Designing a nanobody against a MoaD/ThiS family protein

Target, a MoaD/ThiS family protein from Eubacteriales: MMIMVKVPASLSHLTGGKKTIACAGGNIAACLDSLETQFPGIKEKLCDEKGEAFGFINVFVNGENVRYLQGMDTPLREGDEVTIIPAIAGG

Starting nanobody, numbered sequentially along the chain: QVQLVESGGGLVQAGGSLRLSCVVSGSVSSDYVVGWYRQAPGKQRELVAAIESDGDTFYVDSVKGRFTISKDNAKKTVYLQMNSLKPEDTADYFCNLGDLDRRGRSVWGQGTQVTVSS

The two are predicted to dock like this:
Amino acid sequence: MMIMVKVPASLSHLTGGKKTIACAGGNIAACLDSLETQFPGIKEKLCDEKGEAFGFINVFVNGENVRYLQGMDTPLREGDEVTIIPAIAGG
Amino acid sequence: QVQLVESGGGLVQAGGSLRLSCVVSGSVSSDYVVGWYRQAPGKQRELVAAIESDGDTFYVDSVKGRFTISKDNAKKTVYLQMNSLKPEDTADYFCNLGDLDRRGRSVWGQGTQVTVSS
């Protein structure tokens, strides 16, 4: 299974300059673990020690914010695009 | 400190266009994200589009293809070009500047009202 993850520019130094990373995982949490395996240190910029995204991190799947889905348990399918945006969630 | 001032809102007929401006003053880090958000009466404030310091962009599905976010680094200004406007786009529009290195500490502007008449 291949998931394309777009990382924010402010983290590109951790990915060697890559903005889009191919990851594995059946849900958001697993996808972020795949990202961390490839680029150690990146997950601590995105998630707290319990594995939840920080409140200032938006995670989108195909343009939909996962906070309106199942959060970190949101299921992923082959070809899904995950976008990480460091901005305060609305409202 | 950093301040954001939005402008460019107004009344427009459905199908029309507006361009919003967000002028950033003060010192900003080299790694930032500027987001345009909107809030309709009785609704939560929602992200509409974002642009990163390197120029990379993001749009929510409801505006994709109609809105374009851009920036002019020399003028320290972020724009939201809104085309094919619909009454559903009526809202207060806010810009927000965020910085990952400061744990997402951010600054909001005061907003600019967009009203789309049918």

All structures and outcomes here were computed, and none was checked by experiment.

1. The nanobody received asparagine in place of Asp31 (CDR1), glutamate in place of Asp56 (CDR2) and valine in place of Leu100 (CDR3). The starting design had no reliable pose, so the old contacts were unknown. The score was essentially unchanged, and the start remained the parent sequence. These conservative substitutions left the placement uncertain.

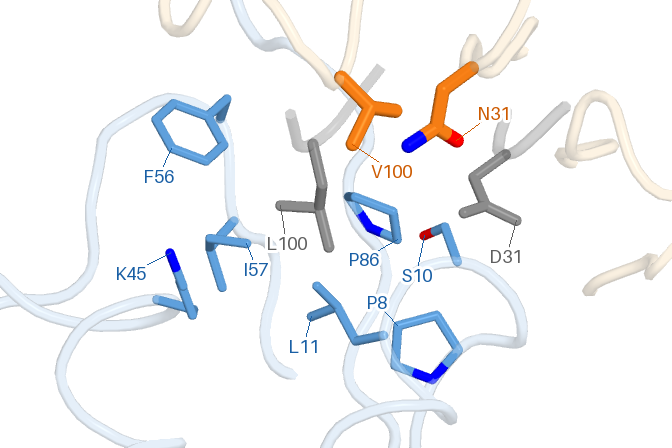
Valine in place of Leu100 and asparagine in place of Asp31, old side chains gray and new orange, with target residues including Ser10, Phe56 and Pro86 in blue. Each close-up shows one of several predicted models, with close polar atoms joined by dashes; the discussion ignores those that don't recur across predictions.

2. Next came phenylalanine in place of Glu52 and tyrosine in place of Asp56 (both CDR2), with valine in place of Arg103 (CDR3). The variant was inferior by the score. It too lacked a dependable pose, so contacts could not explain the loss.

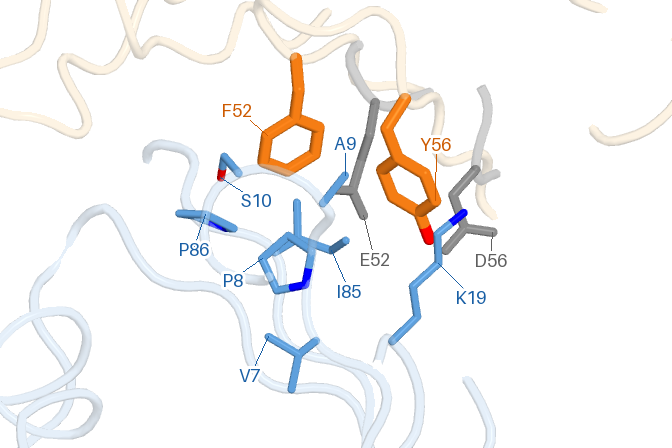
Nanobody substitutions Phe52 and Tyr56, with target Ala9 and Lys19.

3. CDR3 received threonine in place of Gly98 and proline in place of Leu100, neither with known contacts. The predicted gain was large, and this became the parent sequence. Thr98 rested against target Ala87, and Pro100 against target Ser10 and Pro86. Both substitutions restrict backbone motion, so together they may have steadied the loop.

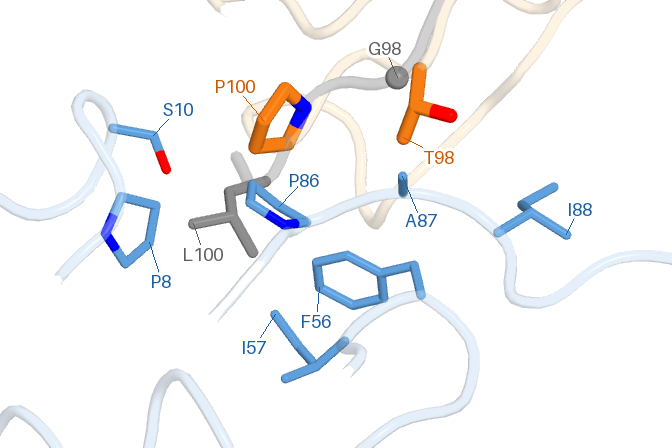
Nanobody substitutions Thr98 and Pro100, with target Ser10, Pro86 and Ala87.

4. This step put tyrosine in place of Phe58 (CDR2), which lay against target Phe60, Thr83 and Ile85, and valine in place of Ser106 (CDR3), which grazed target Ile88. A large predicted loss followed. Tyr58 kept the same partners and Val106 pressed against target Ile88, while nanobody Arg45 reached target Gly90 and nanobody Val60 left target Phe60. A hydroxyl may have suited the mostly nonpolar patch poorly, but neither substitution was tested alone.

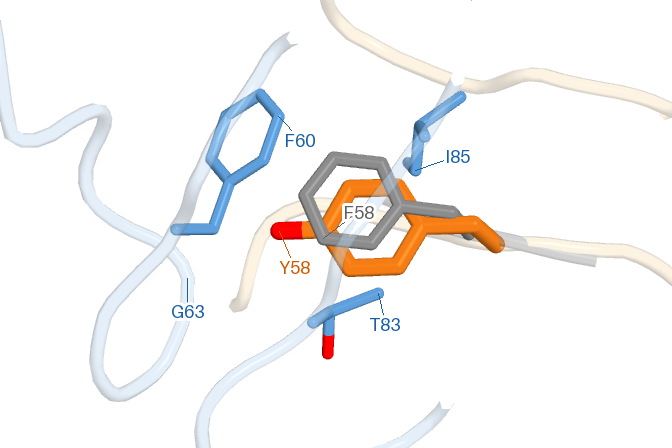
Tyrosine in place of Phe58, with target Phe60, Thr83 and Ile85.

5. CDR2 took threonine in place of Glu52, tryptophan in place of Asp54 and tyrosine in place of Phe58. Glu52 had touched target Pro8 and hydrogen-bonded to the target's Ala9 backbone; Asp54 had touched that alanine and formed a salt bridge with target Lys19. The design was far inferior by the score. It could not be placed reliably, perhaps because those polar anchors were gone.

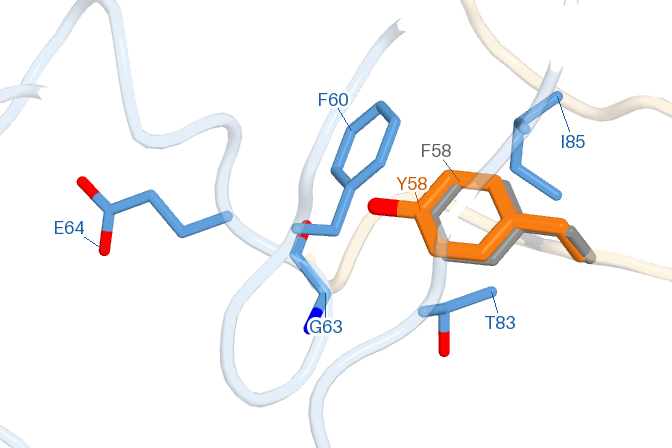
Tyrosine in place of Phe58, overlaid on the parent's pose, with target Phe60, Thr83 and Ile85.

6. The substitutions were proline in place of Ser29 (CDR1), which had no lasting contact, glycine in place of Thr98 and leucine in place of Pro100, the pair touching target Ser10, Pro86 and Ala87. The result was a predicted loss. Pro29 and Gly98 held no contact, and nanobody Tyr37 left target Gly90. Leu100 reached target Leu11, Phe56, Ile57 and Pro86, but broader packing may not have offset a looser loop.

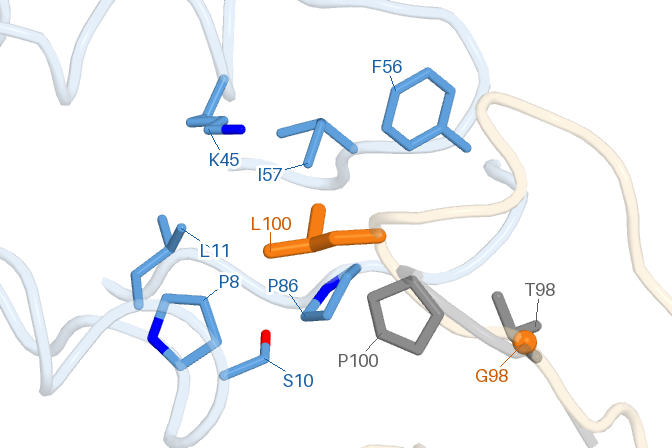
Nanobody substitutions Gly98 and Leu100, with target Leu11, Phe56 and Pro86.

7. This step introduced serine in place of Asp56, phenylalanine in place of Thr98 and aspartate in place of Arg102 (CDR3). Asp56 had formed salt bridges with target Lys6 and Lys19, Thr98 had touched target Ala87, and Arg102 had no stable partner. Superior by the score, the variant became the parent sequence. Phe98 spanned target Phe56, Pro86, Ala87 and Ile88, Ser56 only brushed target Lys19, and Asp102 stayed free. Nanobody Glu52 left target Pro8 and took over the bridge to target Lys19 from Asp54, while nanobody Thr57 lost a backbone hydrogen bond to target Lys6. Burying the aromatic ring plausibly outweighed the lost polar contacts.

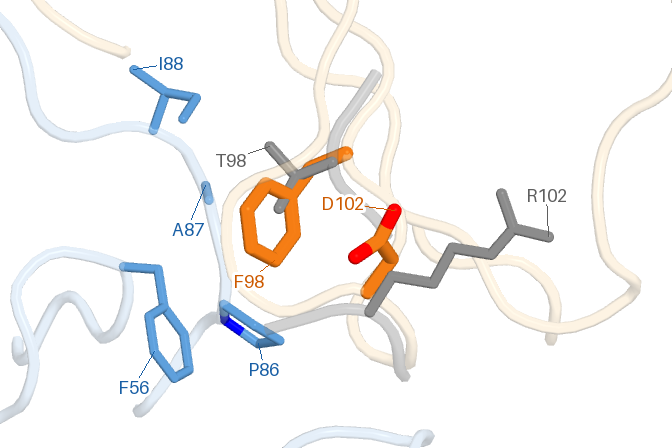
Nanobody substitutions Phe98 and Asp102, with target Phe56, Pro86, Ala87 and Ile88.

8. CDR3 received glutamate in place of Arg103, aspartate in place of Gly104 and tyrosine in place of Arg105. Only Arg103 had consistently touched the target, at Phe54 and Phe56. A predicted gain made this the parent sequence. Glu103 kept only target Phe56, and its two new neighbours found no lasting partner. The contacts did not explain the gain, though the loop's more negative charge may have contributed.

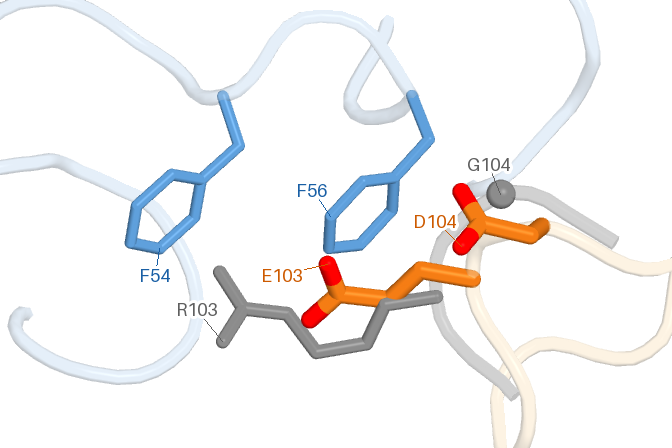
Nanobody substitutions Glu103 and Asp104, with target Phe54 and Phe56.

9. Next came aspartate in place of Ser56, which brushed target Lys19, threonine in place of Phe98, which covered target Phe56 and Pro86 through Ile88, and serine in place of the unengaged Asp99 (CDR3). The variant was markedly inferior by the score. Salt bridges returned at nanobody Asp54 and Asp56, but Asp54 left target Ala9 and Thr98 reached only target Ala87. Charge pairing apparently could not replace the ring's packing.

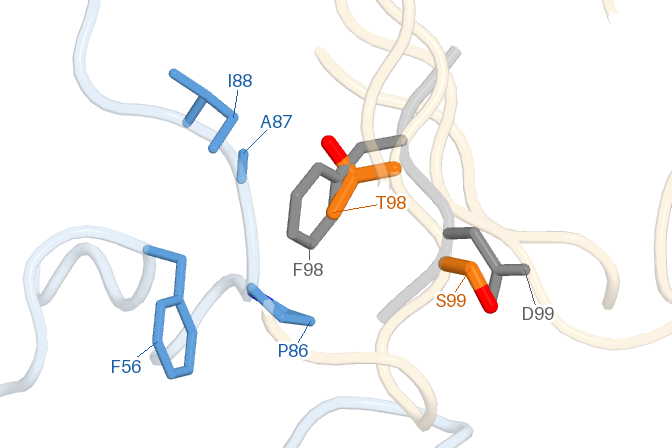
Nanobody substitutions Thr98 and Ser99, with target Phe56, Ala87 and Ile88.

10. The nanobody took aspartate in place of Glu52, serine in place of Asp54 and phenylalanine in place of Glu103. Glu52 had held target Ala9 and Lys19, Asp54 had touched target Ala9, and Glu103 target Phe56. The predicted loss was large, and no trustworthy pose remained. Aspartate keeps glutamate's charge but is one carbon shorter, so it may have failed to reach both partners.

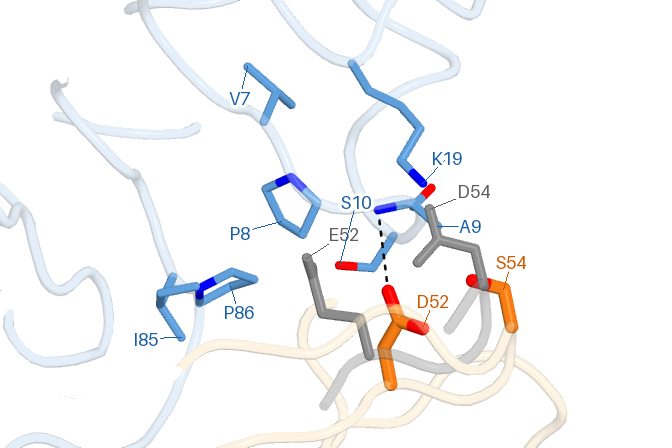
Nanobody substitutions Asp52 and Ser54, with target Ala9 and Lys19.

11. This step put lysine in place of Glu52, leucine in place of Phe58 and aspartate in place of Glu103. The glutamates had the partners just described, and Phe58 met target Phe60, Gly63, Thr83 and Ile85. By the score it was far inferior, and its placement became uncertain. Repulsion from target Lys19 and loss of the aromatic ring were both plausible causes.

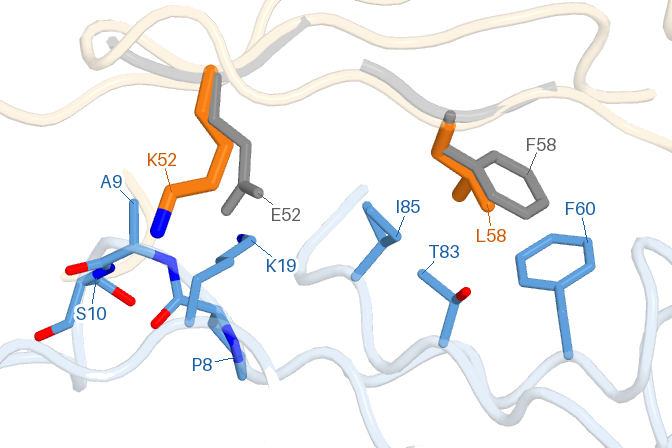
Nanobody substitutions Lys52 and Leu58, overlaid on the parent's pose, with target Lys19 and Phe60.

12. The substitutions were isoleucine in place of Val33 (CDR1), glutamine in place of Tyr59 (CDR2) and isoleucine in place of Ser106. The old residues respectively touched target Pro86, Gly63 (faintly) and Ile88. A large predicted loss resulted. All three contacts persisted, leaving it unexplained, although larger side chains at 33 or 106 might have crowded the interface.

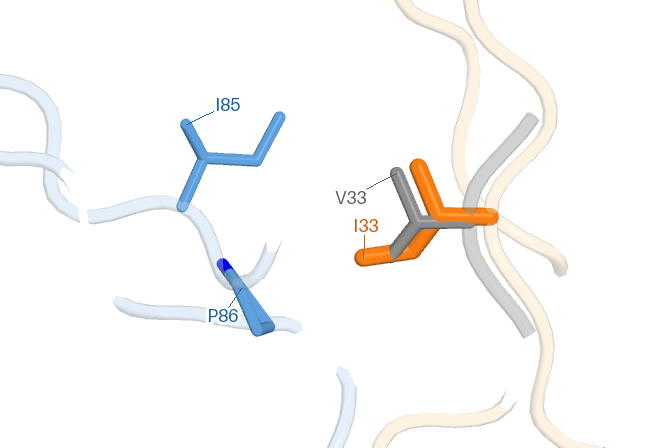
Isoleucine in place of Val33, with target Ile85 and Pro86.

13. The nanobody received leucine in place of Asp54, beside target Ala9, with methionine in place of Phe98 and tryptophan in place of Pro100, both against target Pro86 and nearby residues. It proved greatly inferior by the score and had no reliable pose. Losing both the phenyl ring and the rigid proline may have disrupted the fit of CDR3.

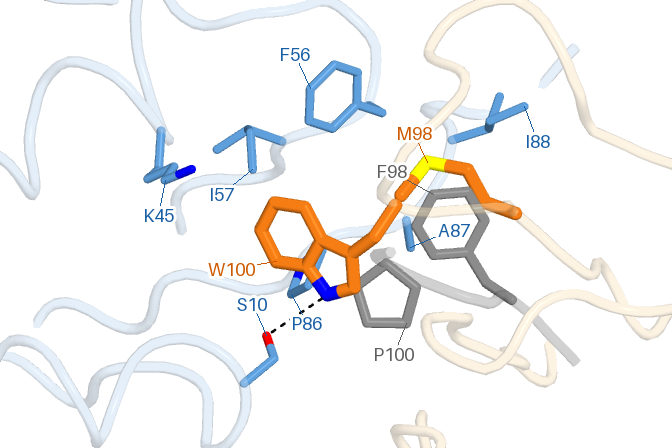
Nanobody substitutions Met98 and Trp100, with target Ser10, Phe56 and Pro86.

14. Next came histidine in place of Tyr59, which grazed target Gly63, with valine in place of Phe98 and leucine in place of Glu103, which shared target Phe56. The predicted loss was large. His59 and Leu103 preserved the old contacts, but Val98 retained only target Ile88, suggesting that it was too small for this patch.

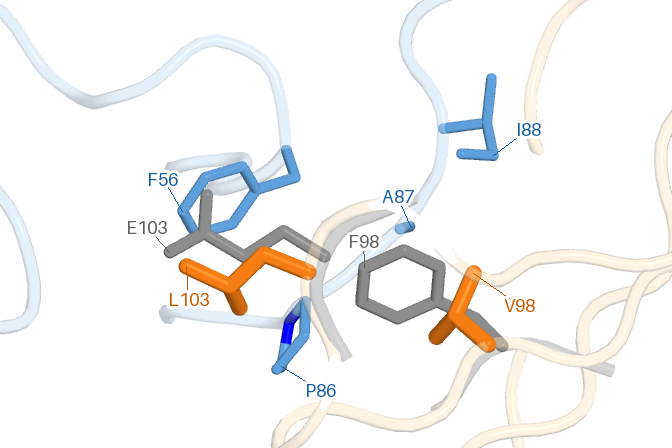
Nanobody substitutions Val98 and Leu103, with target Phe56 and Ile88.

15. This step introduced leucine in place of Ala50 (CDR2), aspartate in place of Ser56 and methionine in place of Glu103. Ala50 had skimmed target Ile85 and Ser56 target Lys19, while Glu103 lay against target Phe56. The design was far inferior by the score. Leu50 met target Ile85 and Ala87, nanobody Asp54 and Asp56 paired with target Lys19, and Met103 kept the old contact. Nanobody Leu47 lost target Phe60, so bulk at position 50 may have wedged the surfaces apart.

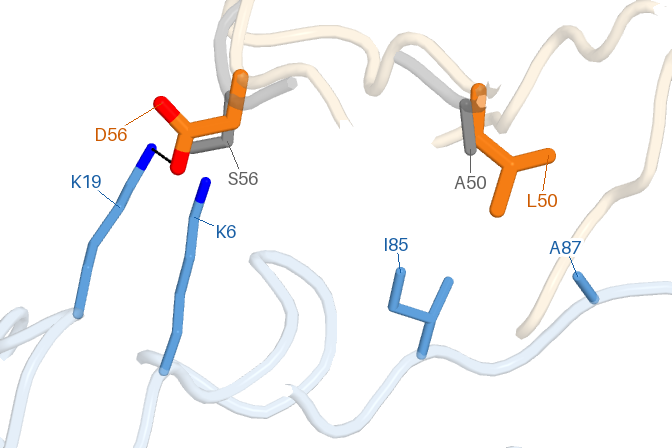
Nanobody substitutions Leu50 and Asp56, with target Lys19, Ile85 and Ala87.

16. The nanobody took glutamate in place of Asp31, which touched target Ser10, lysine in place of Ser56, near target Lys19, and isoleucine in place of Phe58, on the patch around target Phe60. A large predicted loss followed, with no dependable pose. Placing a positive charge near the target's lysines, or removing the ring, could have been responsible.

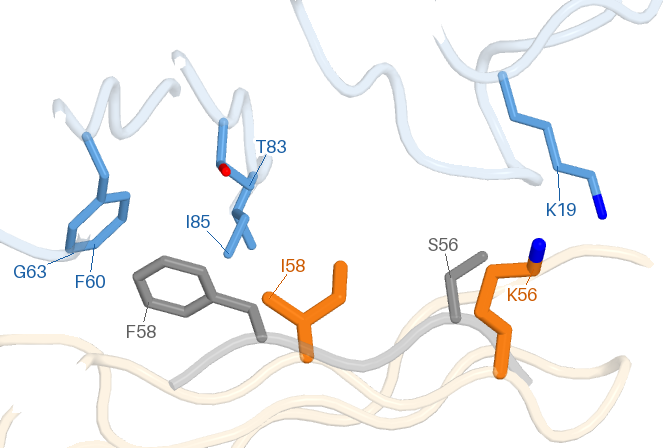
Nanobody substitutions Lys56 and Ile58, with target Lys19, Phe60 and Ile85.

The best design came from step 8 and was far superior to the start by the score, with a confidently predicted interface. It carried Ser56, Phe98, Pro100, Asp102, Glu103, Asp104 and Tyr105.

Final nanobody: QVQLVESGGGLVQAGGSLRLSCVVSGSVSSDYVVGWYRQAPGKQRELVAAIESDGSTFYVDSVKGRFTISKDNAKKTVYLQMNSLKPEDTADYFCNLFDPDDEDYSVWGQGTQVTVSS

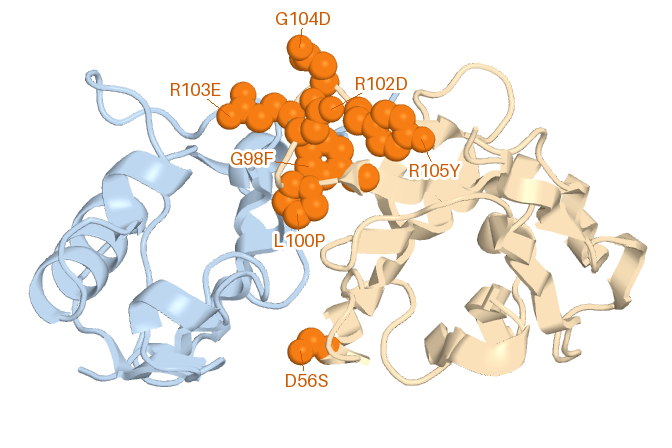
The final complex, with the target pale blue, the nanobody pale orange and side chains that differ from the start as orange spheres.

Substitutions always came in groups, so preferences at single positions remained inferences. The predictions favored covering target Phe56 and Pro86 through Ile88 with an aromatic ring at nanobody position 98, beside a rigid proline at 100. Nanobody Val33 also met target Pro86, while nanobody Tyr37, Asn96, Ser106 and Trp108 surrounded target Ile88, with Tyr37 hydrogen-bonding to its backbone. In CDR2, the predictions favored phenylalanine at 58, against target Phe60 and Ile85, and glutamate at 52, long enough to reach both the target's Ala9 backbone and its Lys19. They also favored small residues at nanobody positions 50, 56 and 106, and an acidic stretch from 102 to 104. They disfavored variants that replaced either key phenylalanine, put lysine near target Lys19, enlarged those small residues or traded nonpolar packing for extra salt bridges.